Designing a minibinder against 6-carboxy-5,6,7,8-tetrahydropterin synthase

The starting design is a helical minibinder of 86 residues that lays its fourth helix across a helix and neighboring strands of its target, 6-carboxy-5,6,7,8-tetrahydropterin synthase from Planctomycetota. Every complex described here is a computed model, and every binding outcome is a prediction rather than a measurement.

Target sequence: MSSAPDPAPFSLEVEVEFAAAHAIVLMGERERLHGHNWRVVVSVAGDRLDGEELLCDFHAIERMLGAIVAPFRDGNLNETAPFDRVNPTAEAVARYIGAELAAALIRTTPTVHLEWVRVTEAPRCTAVVRLARAQRQQP

Starting binder sequence: GGKKMTFEEFLEKANNATAEEIVELFAEYLKENLPEKAEYYIKKFKELAEDLKDQPEDEQAFNLIYAGQFLILLAEGEVAQEEAAQ

Backbone model:
């Protein structure tokens, strides 16, 4: 464990909710299909504000996050890729959303990066995907 | 074979690498550790790297380190699920 670089001075949290059913394999047994109101919070961070004192357009991030979760909305996760092949746990949902949003940010808003994704499938039941912070060093 | 690159070694090397070198490290990591998914995720990662070409070098590298971590996690999850289903 070495000293970490200072965290980015700015971050924004953006949230979306969607209703979806799922059934996971738990302790070797598939549970009954049931529904949740899923809550997703993402944190994007960066070092600089633009000429209007904005880190980024968080409405664009909201739209990207909305588009990523749209296939799940009001549906059965177990029938929707990739969860037709991957156990749709809150952890797996957070991992997938993170990968999709990170790619979308590169294409649209490369001045910020995704720090973490939180997915809450039920009150008090939250999964978090956190990444190792980049530690860029000079030669 | 030889010793595979660990995820920690990937990160350590990536932190000191150019964007182009990070793409090569990512490809090496996936081919060694997750060969079943390597072709797909390497292609996806290279496409992301091309989308960053107009950005400053350090910004390219920074974004690729974070996106690469998510792609590795996703690939690992897919392999684990497929092995459990066998």
């Amino acid at each position: 464990m070495s000293s970490a670089p200072d965290p980015a001075p700015f971050s924004l949290e953006v949230e979306v909710e969607f209703a979806a059913a799922h059934a996971i394999v738990l302790m070797g047994e598939r549970e009954r299909l049931h529904g949740h109101n899923w809550r997703v919070v993402v944190s994007v961070a960066g070092d600089r504000l633009d000429g209007e004192e904005l880190l980024c357009d968080f409405h664009a991030i909201e739209r990207m996050l909305g588009a990523i979760v749209a296939p799940f909305r009001d549906g059965n996760l177990n029938e929707t890729a990739p969860f037709d092949r991957v156990n749709p746990t809150a952890e797996a949902v957070a991992r997938y959303i993170g990968a999709e949003l990170a790619a979308a940010l590169i294409r649209t808003t490369p001045t910020v990066h995704l720090e973490w994704v939180r997915v809450t499938e039920a009150p008090r039941c939250t999964a978090v995907v956190r990444l190792a912070r980049a530690q860029r060093q000079q030669p | 074979g030889g010793k595979k690159m660990t995820f920690e070694e990937f990160l350590e090397k990536a932190n000191n690498a150019t964007a182009e070198e990070i793409v090569e490290l990512f490809a090496e990591y996936l081919k060694e550790n997750l060969p079943e998914k390597a072709e797909y995720y390497i292609k996806k990662f290279k496409e992301l790297a091309e989308d960053l070409k107009d950005q400053p070098e350090d910004e390219q590298a920074f974004n690729l380190i974070y996106a690469g971590q998510f792609l590795i996690l996703l690939a690992e999850g897919e392999v684990a699920q497929e092995e459990a289903a066998q």

At the center, binder Phe70 sits in a hydrophobic pocket formed by target Gly98, Ala99, Ala102, Leu114, Val129 and Leu131. The binder's third helix covers target Ala103, Ile106 and Arg107, while the end of its first helix meets the target's tail around Arg136. Each variant is made from the best design so far, the incumbent, and compared with it.

1. What does Gln81→Leu do near the end of the fourth helix? Predicted affinity falls, and the starting design stays. The glutamine rests against target Val86 and Asn87, whereas the leucine variant cannot be placed reliably. A branched, nonpolar side chain of this size may fit that partly polar edge poorly.

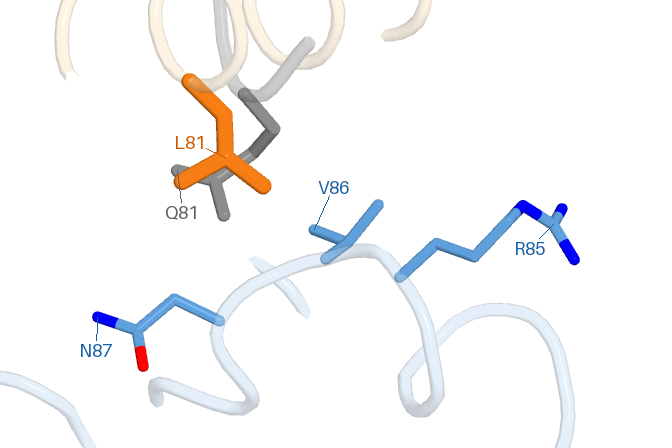
Gln81→Leu beside target Arg85, Val86 and Asn87, with the old side chain gray, the new one orange and target residues blue. Each close-up shows one of several predicted models, with close polar atoms joined by dashes; the description keeps to bonds found in a majority of the models.

2. How does Asn15→Tyr fare in the first helix? It ranks lower and is dropped. The asparagine lies against target Gln135 and hydrogen-bonds to its backbone, while its own backbone bonds to target Arg136. With tyrosine the binding arrangement is uncertain, perhaps because a large ring cannot reproduce the short amide's fit.

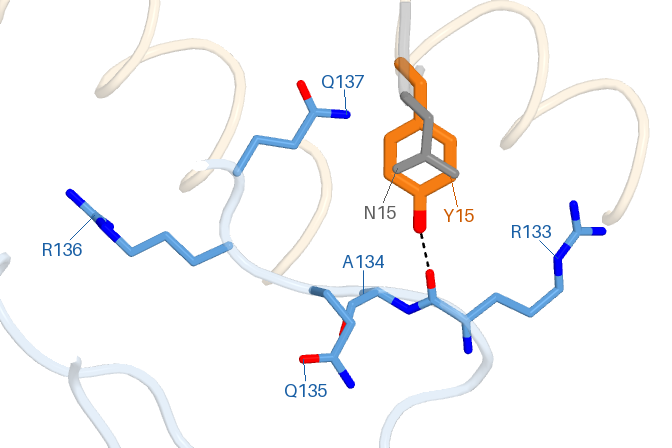
Asn15→Tyr beside target residues Arg133 through Gln137.

3. What happens with Asp58→Glu + Glu59→Arg at the start of the fourth helix? Predicted affinity rises sharply, making this the incumbent. Position 58 keeps its salt bridge to target Arg136. Position 59 stays against target Pro110 but exchanges Thr111 for Pro139, and binder Phe62 also reaches the tail at Gln138 and Pro139. Holding more of the tail may explain the gain, though neither mutation can be credited alone.

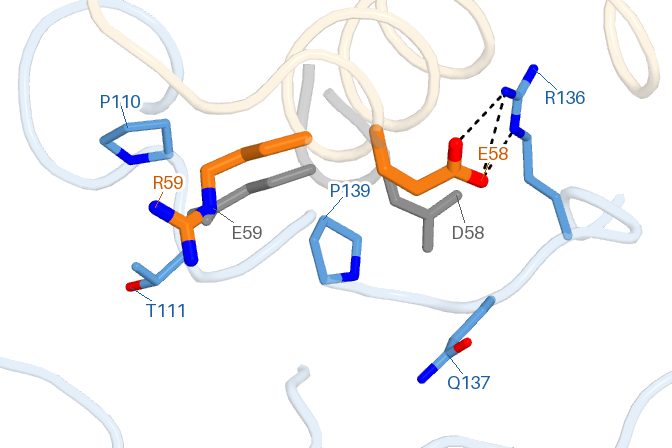
Asp58→Glu and Glu59→Arg with target Pro110, Thr111, Arg136 and Pro139.

4. Where does Leu48→Lys + Ile65→Trp land? Far below the incumbent. Leu48, in the third helix, covers target Ala103 and Ile106, and Ile65, in the fourth, meets target Ala134. The variant yields no dependable placement. A charge on a hydrophobic patch or an oversized ring beside the tail could each be responsible.

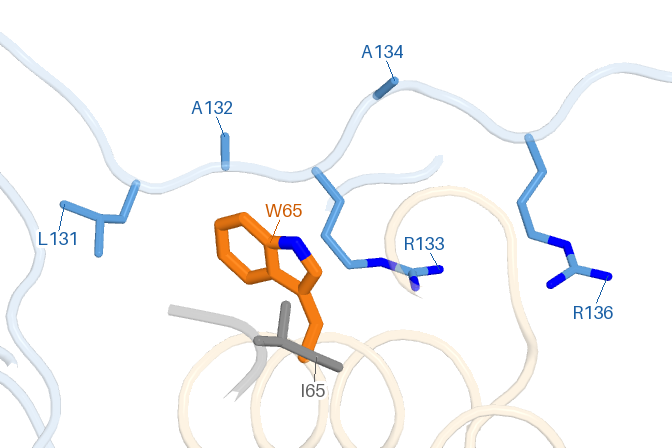
Ile65→Trp near target Leu131, Ala132, Ala134 and Arg136.

5. What follows from Asn15→Asp + Glu58→Lys? Predicted affinity falls steeply, so the incumbent stands. Asn15 bonds to the backbone of target Gln135, and Glu58 pairs with target Arg136. The variant's contacts are uncertain, but aspartate lacks the amide's hydrogen-bond donor and lysine would face a like charge, so either might loosen the tail.

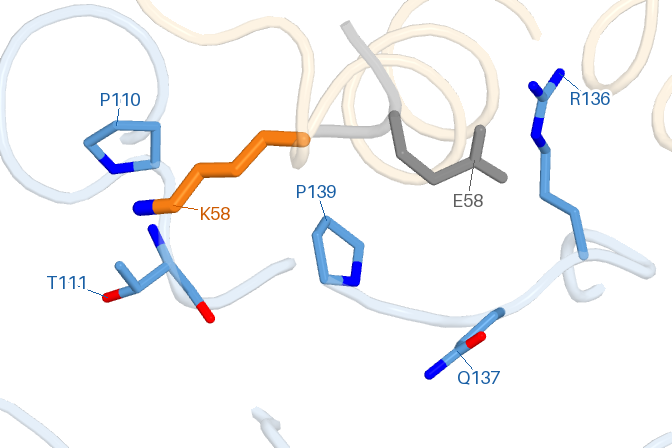
Glu58→Lys, with the variant laid onto the earlier design's pose, near target Arg136, Gln137 and Pro139.

6. How does Arg59→Tyr + Phe70→Tyr compare? It ranks much lower and is discarded. Tyr59 trades target Pro110 for Thr111 and bonds to the backbone of Pro139. Tyr70 keeps the phenylalanine's pocket contacts and adds target Val129, while binder Glu78 loses a salt bridge to target Arg85. These contacts do not clearly explain the fall, which might reflect a buried hydroxyl or the missing arginine.

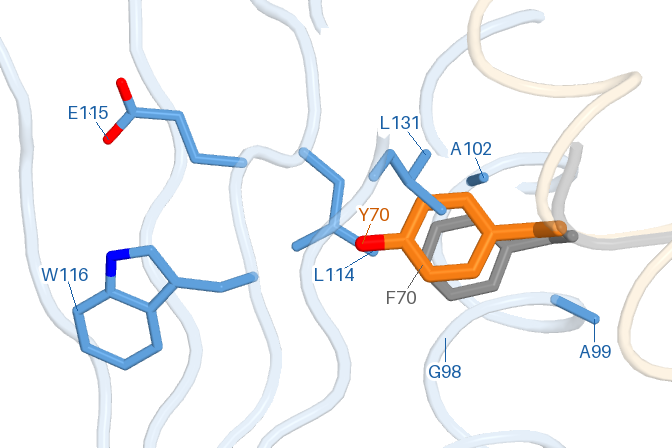
Phe70→Tyr among target Gly98, Ala99, Ala102, Leu114 and Leu131.

7. What about Leu11→Ala + Ala67→Asp? The pair scores far below the incumbent. Leu11, in the first helix, only grazes target Ala132, as Ala67, in the fourth, does target Ile106. The variant has no trustworthy docked arrangement. Shrinking the leucine may undermine the binder's own fold, and the aspartate may be stranded in nonpolar surroundings.

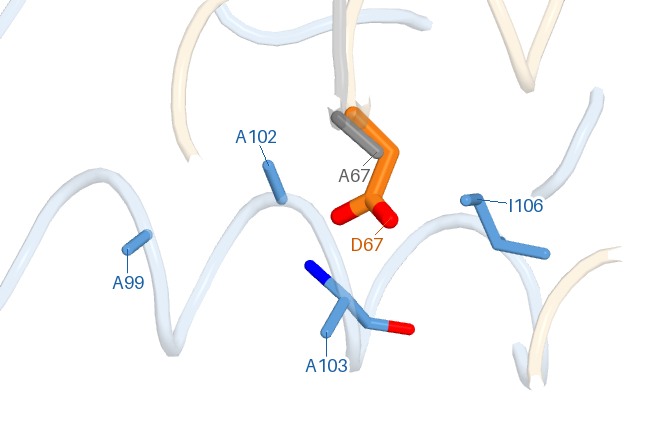
Ala67→Asp facing target Ala99, Ala102, Ala103 and Ile106.

8. What does Phe70→Trp do on its own? Predicted affinity rises, and the mutation is carried forward. Tryptophan retains target Gly98, Ala99, Ala102, Leu114 and Leu131 and extends to Val117 and Val129, so the larger ring probably fills the pocket better. The bridge from binder Glu78 to target Arg85 disappears here too, suggesting that it is dispensable.

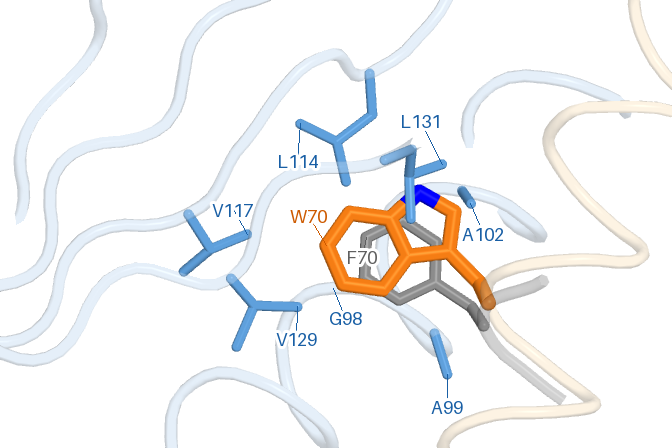
Phe70→Trp among target Ala102, Leu114, Val117, Val129 and Leu131.

9. How does the fourth helix take Phe62→Leu + Leu74→Asn? The variant ranks higher and becomes the incumbent. Phe62 lies against target His113 and much of the tail, whereas Leu62 only brushes Ala134 and Arg136. Position 74 keeps target Ala99 but leaves Tyr96. Binder Arg59 moves from target Pro139 to Thr111, and binder Trp70 gives up target Ala99 while gaining a hydrogen bond to the Leu114 backbone. The pair may let the tryptophan seat better, though their separate effects are unknown.

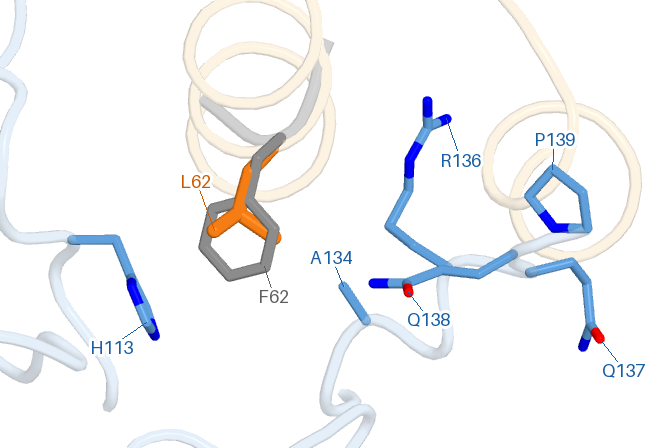
Phe62→Leu near target His113, Ala134 and Arg136 through Pro139.

10. What comes of Lys44→Leu + Gln81→Ala? It scores above the incumbent and replaces it. In the third helix, position 44 loses its salt bridge to target Glu100 and now just skims Arg107. That arginine gains contact with binder Leu48 and a salt bridge to binder Asp51. Ala81 keeps target Val86 but releases Asn87. The closer fit around Arg107 may outweigh the losses, with either mutation possibly contributing.

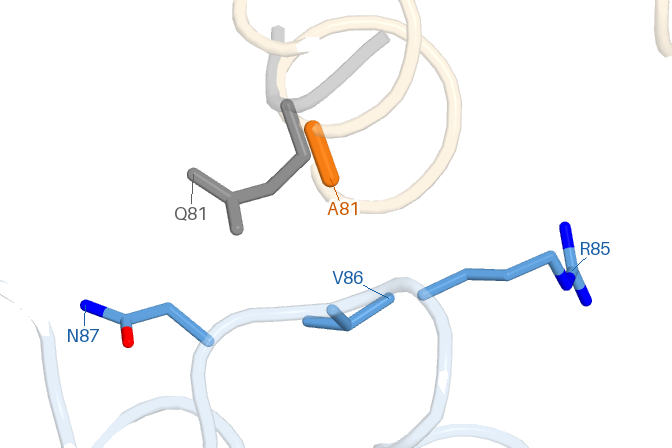
Gln81→Ala beside target Arg85, Val86 and Asn87.

11. Where does Glu28→Gln + Asp51→Ile rank? About level with the incumbent, which stays. Position 28, in the second helix, has no lasting target contact in either form. Ile51 replaces the salt bridge to target Arg107 with nonpolar contact against Ile106 and Arg107, apparently an even trade.

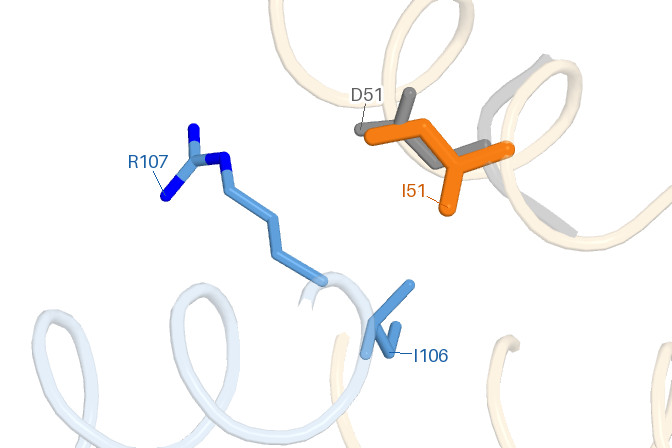
Asp51→Ile beside target Ile106 and Arg107.

12. What is the effect of Asn16→Gln + Ala61→Arg? Predicted affinity hardly moves, and neither mutation is kept. Position 16 remains at the fringe of the target's tail. Ala61 only grazes target Arg136, whereas Arg61 lies against Gln137. Binder Asn15 and Glu58 gain bonds to Gln137, but binder Ala14, Ala17 and Glu58 lose their polar links to Arg136, so the changes may cancel.

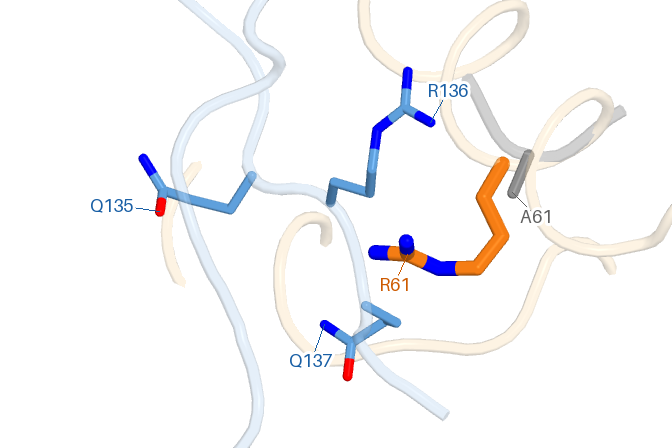
Ala61→Arg beside target Gln135, Arg136 and Gln137.

13. And Lys43→Ala + Ala61→Arg? This also scores about the same, leaving the incumbent in place. Position 43, in the third helix, makes no sustained target contact before or after. Arg61 again meets target Gln137 as binder Ala14 and Ala17 release Arg136. The repetition suggests that this arginine rearranges the hold on the tail without improving it.

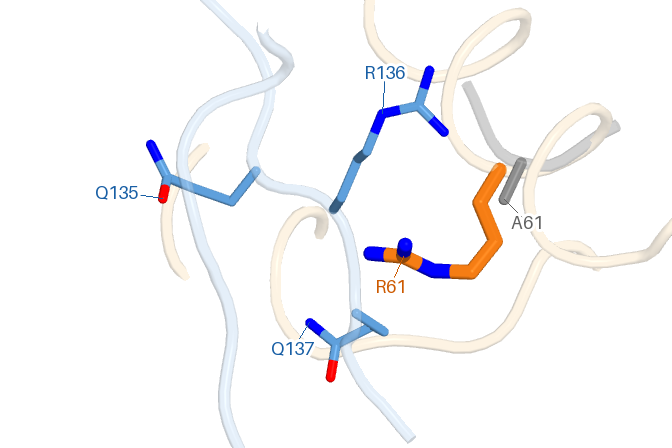
Ala61→Arg with target residues Gln135 through Gln137.

14. How does Ala14→Asp + Leu73→Asp turn out? It ranks lower and is set aside. Position 14 loses its backbone hydrogen bond to target Arg136, and neighboring Asn15 lets go of target Gln135. Leu73 rests along target Arg95, which Asp73 scarcely reaches. Neither aspartate forms a salt bridge, so placing an acid near an arginine does not ensure a pairing.

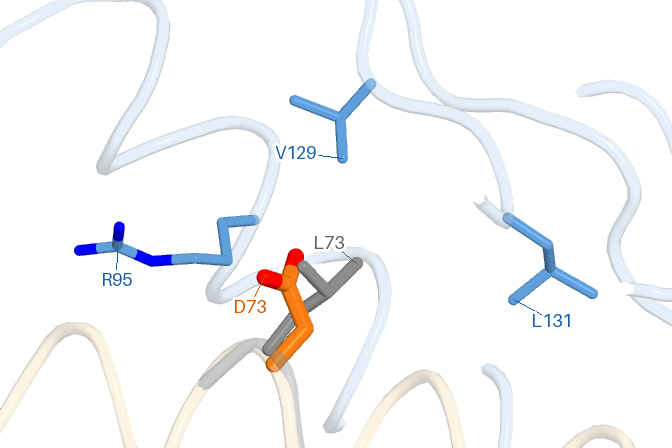
Leu73→Asp near target Arg95, Val129 and Leu131.

15. What does Leu71→Asp + Glu82→Phe do in the fourth helix? Predicted affinity falls a long way, and the incumbent remains. Position 71 has only marginal contact with target Ala99 either way. Glu82 forms a salt bridge with target Arg85, whereas Phe82 finds no steady partner, and binder Leu48 slips off target Arg107. The lost bridge may matter, as may a charge disturbing the binder's own packing at 71.

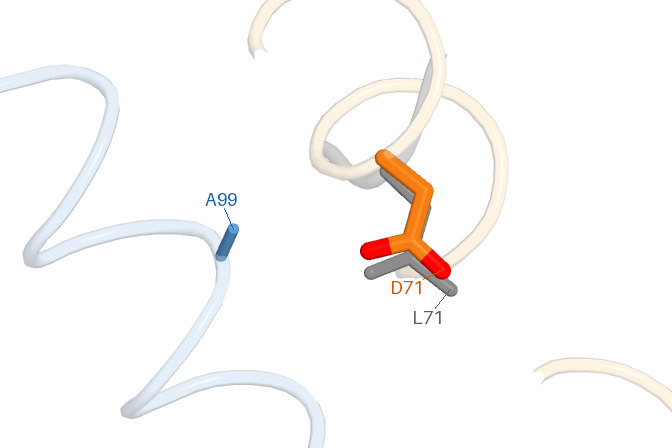
Leu71→Asp near target Ala99.

16. What happens when Trp70→Phe + Asn74→Leu restores two starting residues? The variant scores below the incumbent and is not adopted. Leu74 regains target Tyr96. Phe70 occupies the pocket and picks up target Ala99, but loses Trp116 and the hydrogen bond to the Leu114 backbone. This agrees with the earlier gain from tryptophan, while leaving the value of Asn74 itself unsettled.

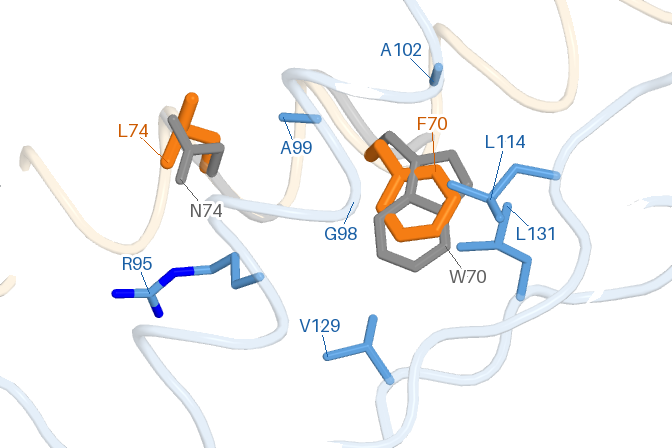
Trp70→Phe and Asn74→Leu among target Arg95, Ala99, Ala102, Leu114 and Leu131.

17. How does Leu48→Gln + Leu73→Ala fare? Predicted affinity falls, so both leucines stay. Leu48 spans target Ala103, Ile106 and Arg107, but Gln48 keeps only Ile106, and binder Asp51 loses its bridge to Arg107. Ala73 still touches target Arg95. The contacts point toward position 48, although the smaller side chain at 73 may share the cost.

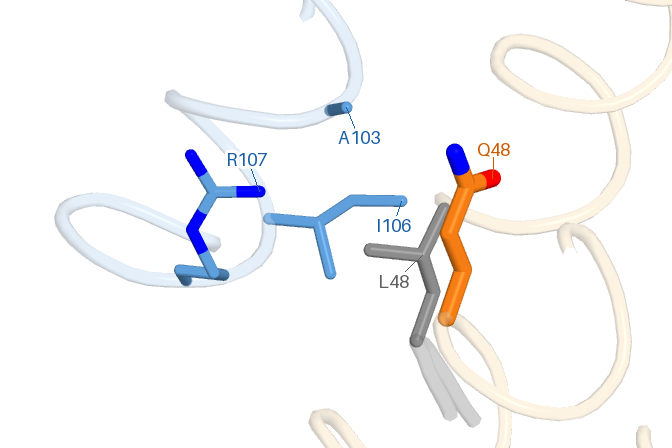
Leu48→Gln facing target Ala103, Ile106 and Arg107.

The best design overall is variant 10, which ranks far higher than the start and has a confidently predicted interface. It carries Lys44→Leu + Asp58→Glu + Glu59→Arg + Phe62→Leu + Phe70→Trp + Leu74→Asn + Gln81→Ala.

Final binder sequence: GGKKMTFEEFLEKANNATAEEIVELFAEYLKENLPEKAEYYIKLFKELAEDLKDQPEERQALNLIYAGQWLILNAEGEVAAEEAAQ

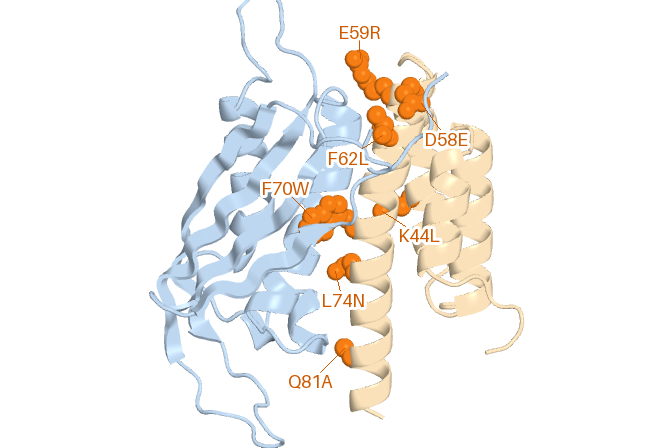
The final complex, with the target pale blue, the binder pale orange and side chains that differ from the start as orange spheres.

What does this target want from a binder? The predictions favor tryptophan at binder position 70, the only gain traced to a single mutation. Its ring fills the pocket between the target's helix and strands and can donate a hydrogen bond to the Leu114 backbone. Nearby, binder Asn63, Tyr66 and Gln69 also bond to the target's backbone, though no variant tests them. Leucines at 48 and 73 appear to suit the surfaces around target Ile106 and Arg95.

Toward the tail, the predictions favor binder Asn15 against target Gln135, and Glu58 together with Arg59 against target Arg136 and the Pro110 loop. At the other end, the best design sets a small Ala81 against target Val86 and an acidic Glu82 against Arg85. Leu44, Leu62 and Asn74, like Ala81, arrive in favorable pairs, so their individual worth is unknown, and position 51 seems to accept either aspartate or isoleucine.

The predictions disfavor tyrosine at 15 and leucine at 81. Paired mutations, with less certain blame, also argue against polar or charged residues at 48, aspartate at 67, 71 or 73, tyrosine at 70, a bulky ring at 65 and a positive charge at 58.